# An antibody against the molybdopterin synthase sulfur carrier subunit

The binder covers a largely helical face of the molybdopterin synthase sulfur carrier subunit from Candidatus Lokiarchaeota. Hydrophobic side chains lie among charged ones there, with loops on either side. All verdicts on binding here come from calculation, as do the structures, and none is measured.

Target sequence: MLKDFNVINIKTSFLSLLADIVGKEEISLSFDSPLTIREILVLLSSMIGRNFEENIFSSMGTLNKYIILGINGKDIRRFDGLDSIIKDGDEISFLPAIAGG

Starting antibody Fv: VH: QVQLVQSGAEVKKPGASVKVSCKAFGYTSPSTSAHWVRQAPGQGLEWVGWIFMGAVYANYAQKFQGRVTMTRDTSISTAYMELSRLRSDDTAVYYCARPDPRNPYFNIWGQGTMVTVSS VL: DIQMTQSPSSVSASVGDRVTIACRASESIRDSLNWYQQRPGKAPQLLIYAASNLASGVPSRFSGSGSGTDFTLTINSLQPEDFATYYCQQYSFSTATFGGGTKLEIK

Computed backbone of the complex, before any changes:
């Protein structure tokens, strides 16, 4: 039996305040096309709802400045920011910069 | 430049189904969402639902739950909306629209597909 | 669900007039509100996003204001091409809600 699908599986993890808004610490995502971080944020916003969306995006569609995003433990600014392409097995982490510490 | 081209007008009887297509041109990747909005003659705009083009995720307005199915074929950059158990008040122009990936506003709209449901 | 109430439902005006259209959300949406223009027989076109930002190519006679629950679209010095129907929309990636529309007619 052969599968014709190329499926990309990733894990998203949410820390502090964001975990409370999402209702869990992790969400697993699957897609069949390469996606940027920006596109993944759109998908998550659509799945979770307006409260999450407003914490992630400014009304201008930019990332809220109090959110830090990481790919495999490294800040997305070390890559192509929101235009960074996500690969199978990647882990994306969401950290609120004002969550205290 | 991105264009959305929809399938032609449909005339259906009550109880039938209709499937409207929306093909994107000028895209190199079908990784955005496709939204469907309808407008009955002389009436306002009504959101039907959306489908994510890069994954098997869709969300429908409560009014259409159980009657609408949205699918996509990424190999031809096409989104589909199928509405079943049609009734006369489903008569409307059905638009597809794609939001800007950075902003959830409908910047690009198809030309619309008239679906007429009459006995 | 968030409900959007638009007023008036129609308005008659002359070329050169100033026209104001109101939109009210049933709960605060901050400034996450778009305005669309729809000419007869055509698909809607984005006019204003995030309450007050003009979309590309939109003339400066259009302006938007408001935040929270009360929003306004203003057309200064109405032109013949402005006779259309205008819709507000609260926006999100998960759902969309349109106002009932305002038809702008020439006297």
């Amino acid at each position: 039996m052969l599968k014709d699908f190329n499926v990309i599986n990733i894990k998203t993890s949410f820390l502090s305040l964001l975990a409370d808004i999402v209702g869990k610490e992790e969400i697993s995502l699957s897609f069949d096309s390469p996606l940027t971080i920006r596109e993944i944020l759109v998908l998550l916003s659509s799945m979770i709802g307006r409260n999450f969306e407003e914490n992630i995006f400014s009304s201008m569609g930019t990332l809220n400045k109090y959110i830090i995003l990481g790919i495999n433990g490294k800040d997305i600014r070390r890559f192509d920011g929101l235009d960074s392409i996500i690969k199978d097995g990647d882990e994306i982490s969401f950290l609120p910069a004002i969550a205290g510490g | 430049q991105v264009q959305l081209v929809q399938s032609g007008a449909e005339v259906k009887k009550p109880g039938a189904s209709v499937k409207v297509s929306c093909k994107a041109f000028g895209y190199t990747s079908p990784s955005t969402s496709a939204h469907w909005v309808r407008q009955a003659p002389g009436q306002g705009l009504e959101w039907v639902g959306w489908i994510f083009m890069g994954a098997v995720y869709a969300n429908y307005a409560q009014k259409f739950q159980g009657r609408v199915t949205m699918t996509r074929d990424t190999s031809i950059s096409t989104a589909y909306m199928e509405l079943s158990r049609l009734r006369s008040d489903d008569t409307a122009v059905y638009y597809c629209a794609r939001p800007d990936p950075r902003n959830p506003y409908f910047n690009i709209w198809g030309q619309g597909t008239m679906v007429t449901v009459s006995s | 669900d968030i409900q959007m109430t638009q007023s008036p439902s129609s308005v008659s005006a002359s070329v050169g007039d100033r026209v104001t259209i109101a939109c009210r959300a049933s709960e605060s949406i901050r400034d996450s509100l778009n305005w669309y223009q729809q000419r007869p027989g055509k698909a809607p076109q984005l006019l204003i996003y995030a309450a007050s930002n003009l979309a590309s190519g939109v003339p400066s006679r259009f302006s938007g204001s408001g935040s929270g629950t009360d929003f306004t679209l203003t057309i200064n010095s109405l032109q013949p091409e402005d006779f259309a129907t205008y819709y507000c929309q609260q926006y999100s990636f998960s759902t969309a809600t349109f106002g009932g529309g305002t038809k702008l007619e020439i006297k």

Numbering is sequential along each chain, and antibody residues are marked VH or VL. At the start, VH F52 rests on target L35, E39 and L43, while VL F93 lies against target V42, S45, S46, E53 and F57.

## The loops across the helical face

What happens when VH takes T to H at position 32 and R to W at position 102, while VL takes F to S at position 93 and S to Q at position 94? Predicted binding is far weaker, so the starting sequence remains the working design. Tryptophan removes the like-charge pairing of VH R102 with target R38, but serine gives up the well-packed ring of VL F93. That loss may matter, although the variant has no reliable pose to inspect.

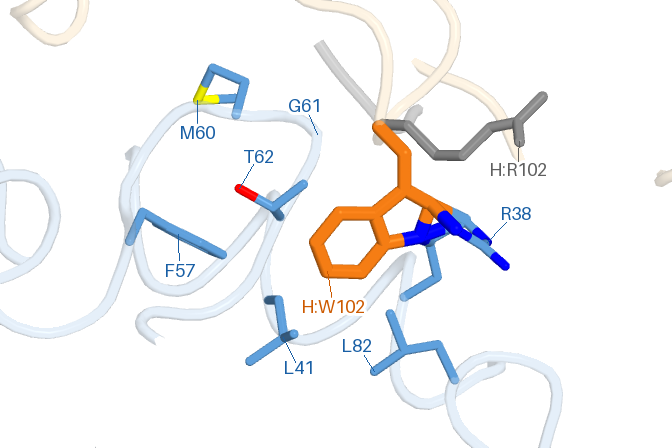
VH R to W at position 102 near target R38, F57 and M60, with the old side chain gray, the new one orange and target residues blue. Here and below, any dashes link polar atoms that lie close in one sampled model; the text goes by what most predictions agree on, which may be fewer bonds.

How about G to D at position 54 and N to S at position 103 in VH, with R to W at position 30 and Y to Q at position 91 in VL? The calculation strongly disfavors this variant and cannot place it confidently. Beforehand, VL R30 lies on target E54, VL Y91 hydrogen-bonds to target R50 and S59, and VH G54 shares a backbone hydrogen bond with target D32. An aspartate beside D32 could be repelled, but its effect is not isolated.

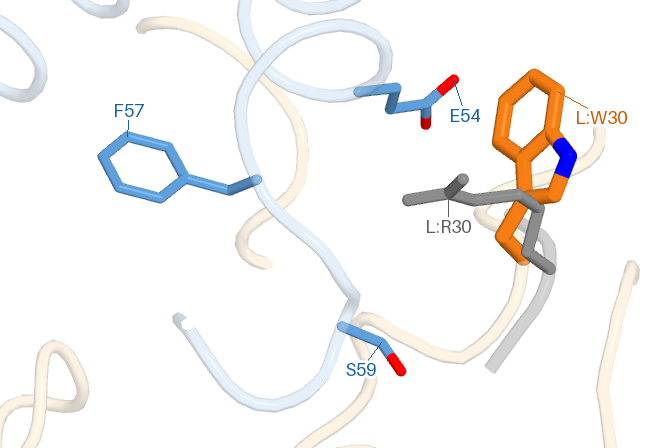
VL R to W at position 30, overlaid on the earlier pose beside target E54, F57 and S59.

## CDR-H2 and the acidic patch

What does G to K at position 54 of VH do alone? Predicted affinity is higher, and this becomes the working design. The lysine keeps the backbone bond to target D32, adds packing against L35 and E39, and forms a salt bridge with E39. Its long carbon stem and positive tip plausibly suit a spot where leucine adjoins an acid.

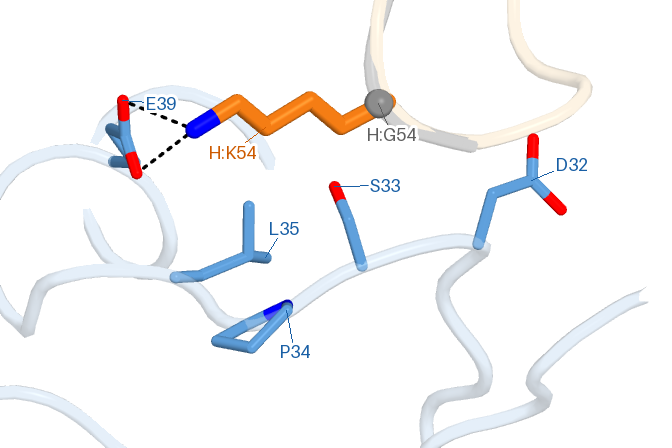
VH G to K at position 54, with target D32, L35 and E39.

## Around CDR-H3 and CDR-L3

Suppose VH takes P to I at position 101 and P to Y at position 104, and VL takes S to F at position 32 and F to Y at position 93? The predicted effect is positive, and all four replacements carry forward. Neither proline makes steady contact, whereas VH I101 grazes target R38 and VH Y104 meets target M60. VL F32 covers target E53, S59 and M60, where serine only brushes S59, and VL Y93 keeps the old ring's contacts while adding target S45. Larger side chains seem to fill available space, though none earns the credit alone.

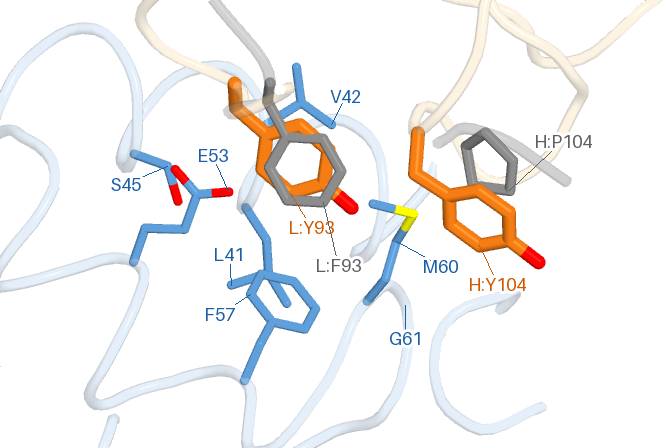
VL F to Y at position 93 and VH P to Y at position 104, with target V42, S45, E53, F57 and M60.

What follows from F to L at position 52 and Y to I at position 104 in VH, plus N to F at position 34 and S to Q at position 94 in VL? The variant is far inferior by the score and is dropped. It removes the VH rings lying on target F31, E39, L43 and M60, and enlarges the VL serine beside target S46. Lost packing or crowding could be responsible, but no dependable pose tells them apart.

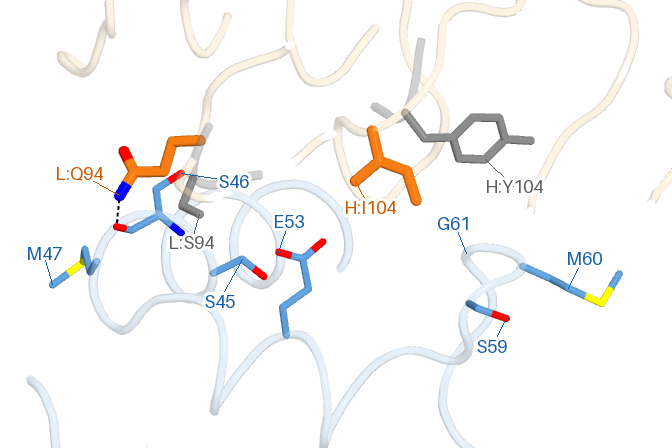
VL S to Q at position 94 and VH Y to I at position 104, with target S46, E53 and M60.

And VH I to Y at position 101, combined in VL with Y to R at position 91, S to I at position 92 and S to R at position 94? Predicted affinity is much lower, and the working design stands. Of the replaced residues, only VL S94 now makes more than a glancing contact, with target S46. New arginines in a loop near target R50 might bring repulsion and excess bulk, though their placement is uncertain.

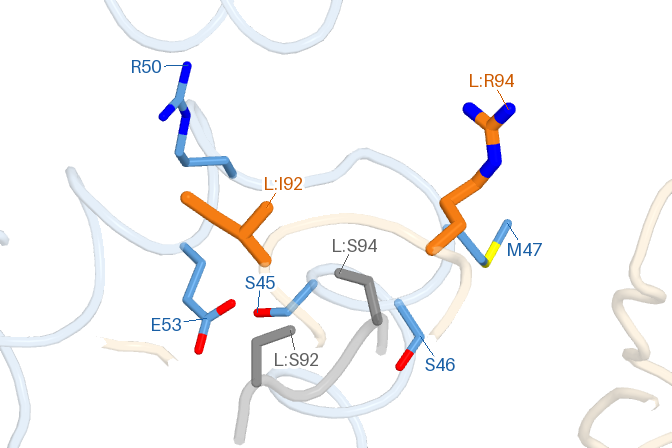
VL S to R at position 94 and S to I at position 92, with target S46, R50 and E53.

## CDR-H2 and CDR-H3

How does A to V at position 55 of VH fare? It is favored by the calculation and joins the working design. Alanine touches target F31, while valine settles against D32 and L35. VH K54 loses its backbone bond to target D32 but regains packing on L35, and VH S31 and N59 gain hydrogen bonds to target E39 and S46, respectively. Better coverage of the leucine may contribute.

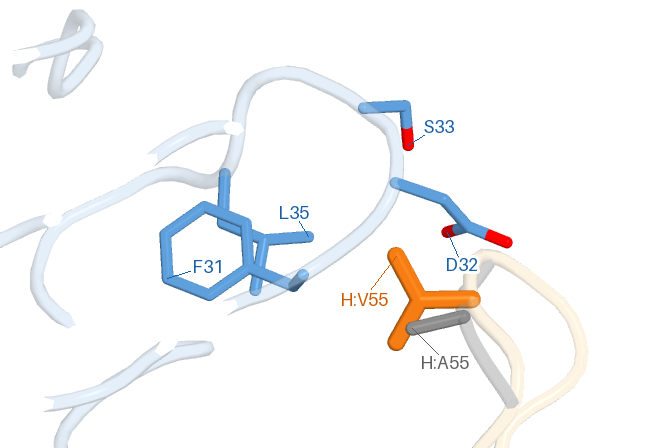
VH A to V at position 55 near target F31, D32 and L35, with the old binder overlaid on the new pose.

What if VH receives K to E at position 54, V to K at position 56 and Y to K at position 104, alongside VL Y to W at position 49? The predicted effect is strongly negative, so none is kept. No trustworthy pose emerges, but the charge reversal replaces the salt-bridge partner of target E39 with another acid. The variant also loses the VH tyrosine that now hydrogen-bonds to target E53, and either change could be costly.

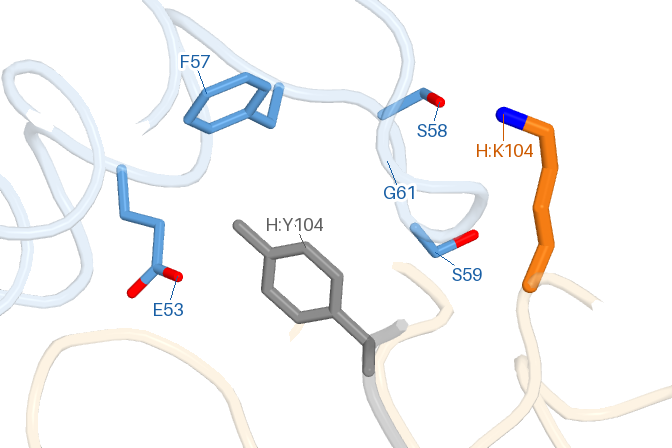
VH Y to K at position 104, overlaid on the earlier pose with target E53, F57 and G61.

Where do we land with VH F to K at position 52, R to Q at position 102 and Y to D at position 104, plus VL F to N at position 32? Predicted binding is much weaker, and the variant, which cannot be positioned reliably, is set aside. Polar groups replace VH F52 on target L35, E39 and L43, VH Y104 on target E53 and G61, and VL F32 on target E54, S58 and S59. They probably cannot supply the broad packing of those rings.

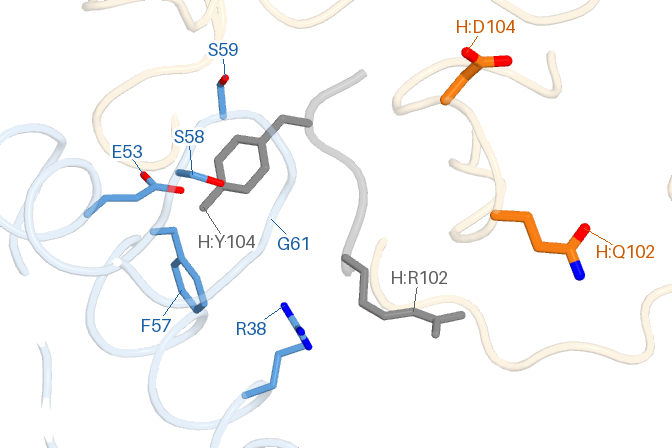
VH Y to D at position 104 and R to Q at position 102, overlaid on the earlier pose with target R38, E53 and G61.

## The margins of the interface

Does Y to R at position 105 of VH make a difference? It is heavily disfavored by the calculation and is not retained. The tyrosine has no stable target contact, and the arginine variant has no convincing pose. Contacts do not explain this, though the ring may support CDR-H3.

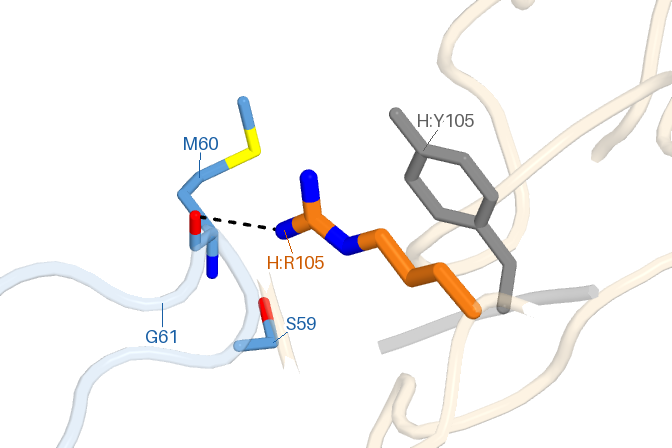
VH Y to R at position 105, with target S59, M60 and G61.

What about T to Y at position 32 of VH? Predicted affinity is lower, leaving the working design unchanged. The threonine has no lasting contact, and tyrosine merely skims target V42. VL Y93 gains packing, but VH W50 and N59 lose hydrogen bonds to target S46, perhaps a poor exchange.

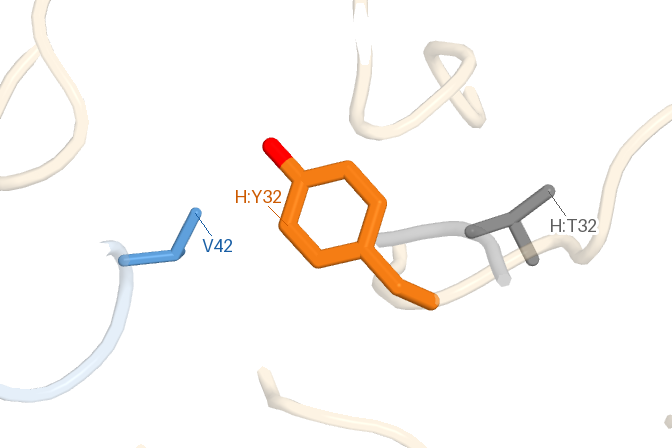
VH T to Y at position 32, with target V42.

Next door in CDR-H1, what comes of S to D at position 33 of VH? This variant is far inferior by the score and is discarded. Serine does not steadily touch the target, and the new complex is too uncertain to read. Burying a charge is one possible cost, but no contact shows it.

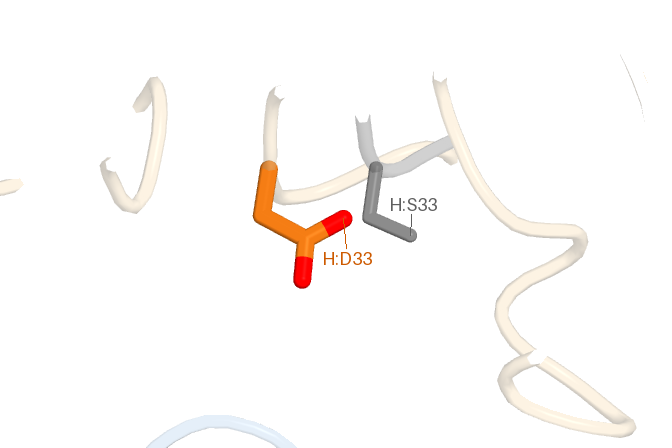
VH S to D at position 33, with no target residue near enough to draw.

What is the effect of removing a hydroxyl, through Y to F at position 91 of VL? Predicted binding is far weaker, so tyrosine stays. In the working design it has no steady target contact, whereas phenylalanine reaches target M60. Despite other gains, hydrogen bonds from VH S31 to target E39 and VH W50 to target S46 disappear, suggesting an unfavorable shift across the interface.

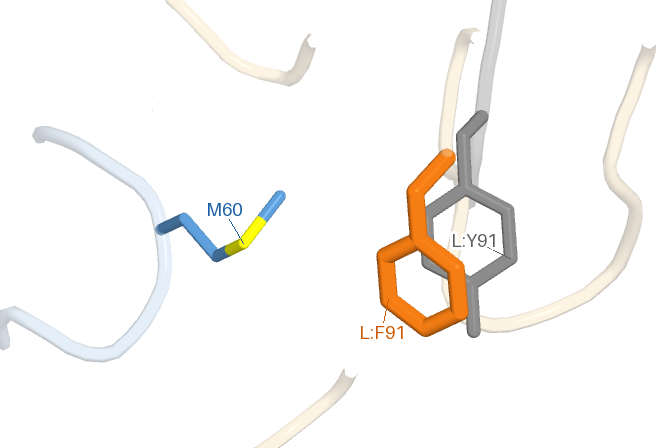
VL Y to F at position 91, with target M60.

How about lengthening an acid, with D to E at position 100 of VH? The predicted effect is large and negative, and aspartate remains. Neither residue holds a target contact. VH R102 comes close to the like charge of target R38 and VH V55 leaves target D32, which may explain only part of the drop.

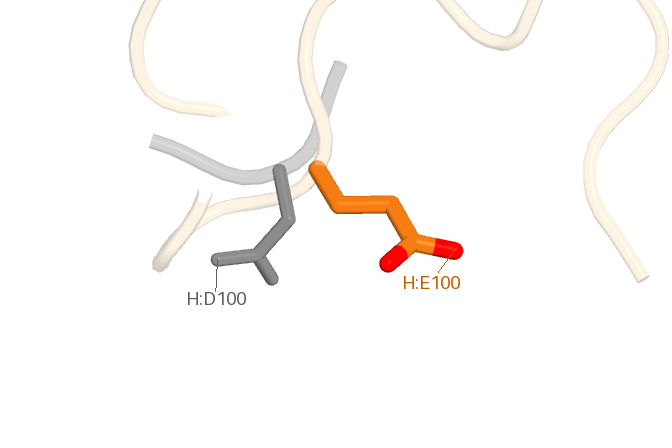
VH D to E at position 100, with no target residue within drawing range.

What does A to I at position 34 of VH bring? Predicted affinity is much lower, so alanine is kept. Neither side chain engages the target steadily. Some contacts form elsewhere, but VH S31 and W50 again lose their hydrogen bonds to target E39 and S46. The extra bulk may displace neighboring loops.

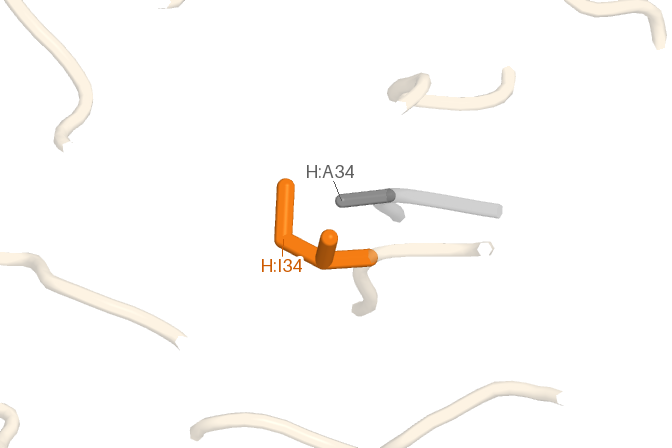
VH A to I at position 34, with no target residue close enough to show.

## CDR-H2 along the helix

How does the design respond to Y to V at position 57 of VH? The calculation strongly disfavors it, and tyrosine is retained. The ring spans target L43, S46 and M47, and the residue hydrogen-bonds to S46, while valine reaches only L43. VH W50 and N59 also lose bonds to S46, so the tyrosine probably helps hold this polar cluster together.

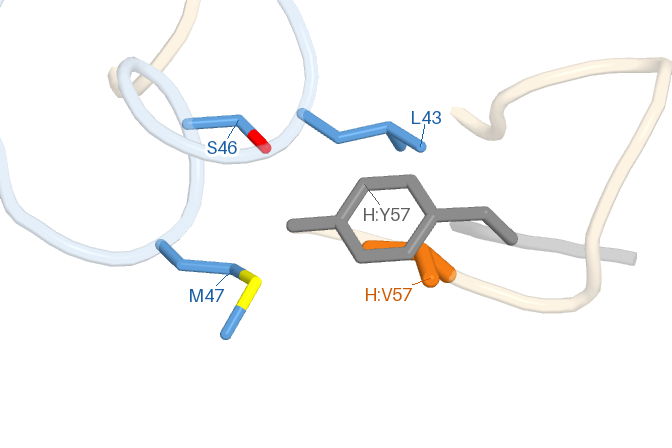
VH Y to V at position 57, with target L43, S46 and M47.

## The whole interface

The best design carries VH K54, V55, I101 and Y104 with VL F32 and Y93. It is far superior to the start by the score, and its interface is predicted with confidence.

Final sequence: VH: QVQLVQSGAEVKKPGASVKVSCKAFGYTSPSTSAHWVRQAPGQGLEWVGWIFMKVVYANYAQKFQGRVTMTRDTSISTAYMELSRLRSDDTAVYYCARPDIRNYYFNIWGQGTMVTVSS VL: DIQMTQSPSSVSASVGDRVTIACRASESIRDFLNWYQQRPGKAPQLLIYAASNLASGVPSRFSGSGSGTDFTLTINSLQPEDFATYYCQQYSYSTATFGGGTKLEIK

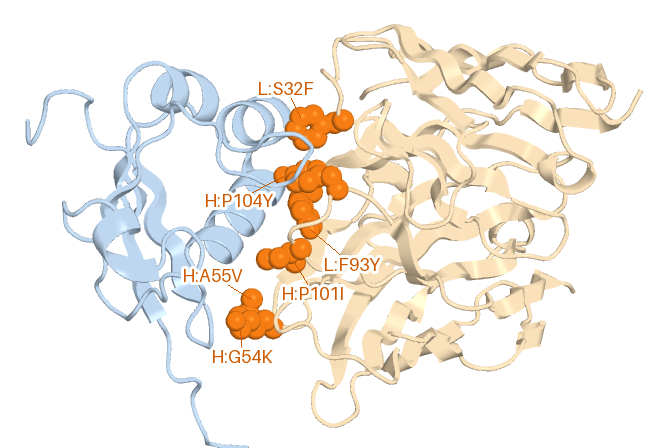
The final complex, with the target pale blue, the binder pale orange and side chains that differ from the start as orange spheres.

What does this target want from a binder? The predictions favor aromatic side chains along its helical face: VH F52 over target L35 and L43, VH Y57 over target L43 and M47, and VH W50 and VL Y93 over target V42 and S46. They also favor hydrogen bonds to S46 from VH W50, Y57 and N59. Beside target L35 and E39, they prefer a long positive side chain at VH 54 and a compact hydrophobic one at VH 55. Rings at VH 104 and VL 32 suit the target stretch from E53 to G61, though that evidence comes from combined replacements.

The calculations argue against stripping out these rings, and more tentatively against acids near target D32 and E39 or arginines in CDR-L3. They also favor leaving VH T32, S33, A34, D100 and Y105 and VL Y91 alone, since even a residue without steady target contact can be costly to replace.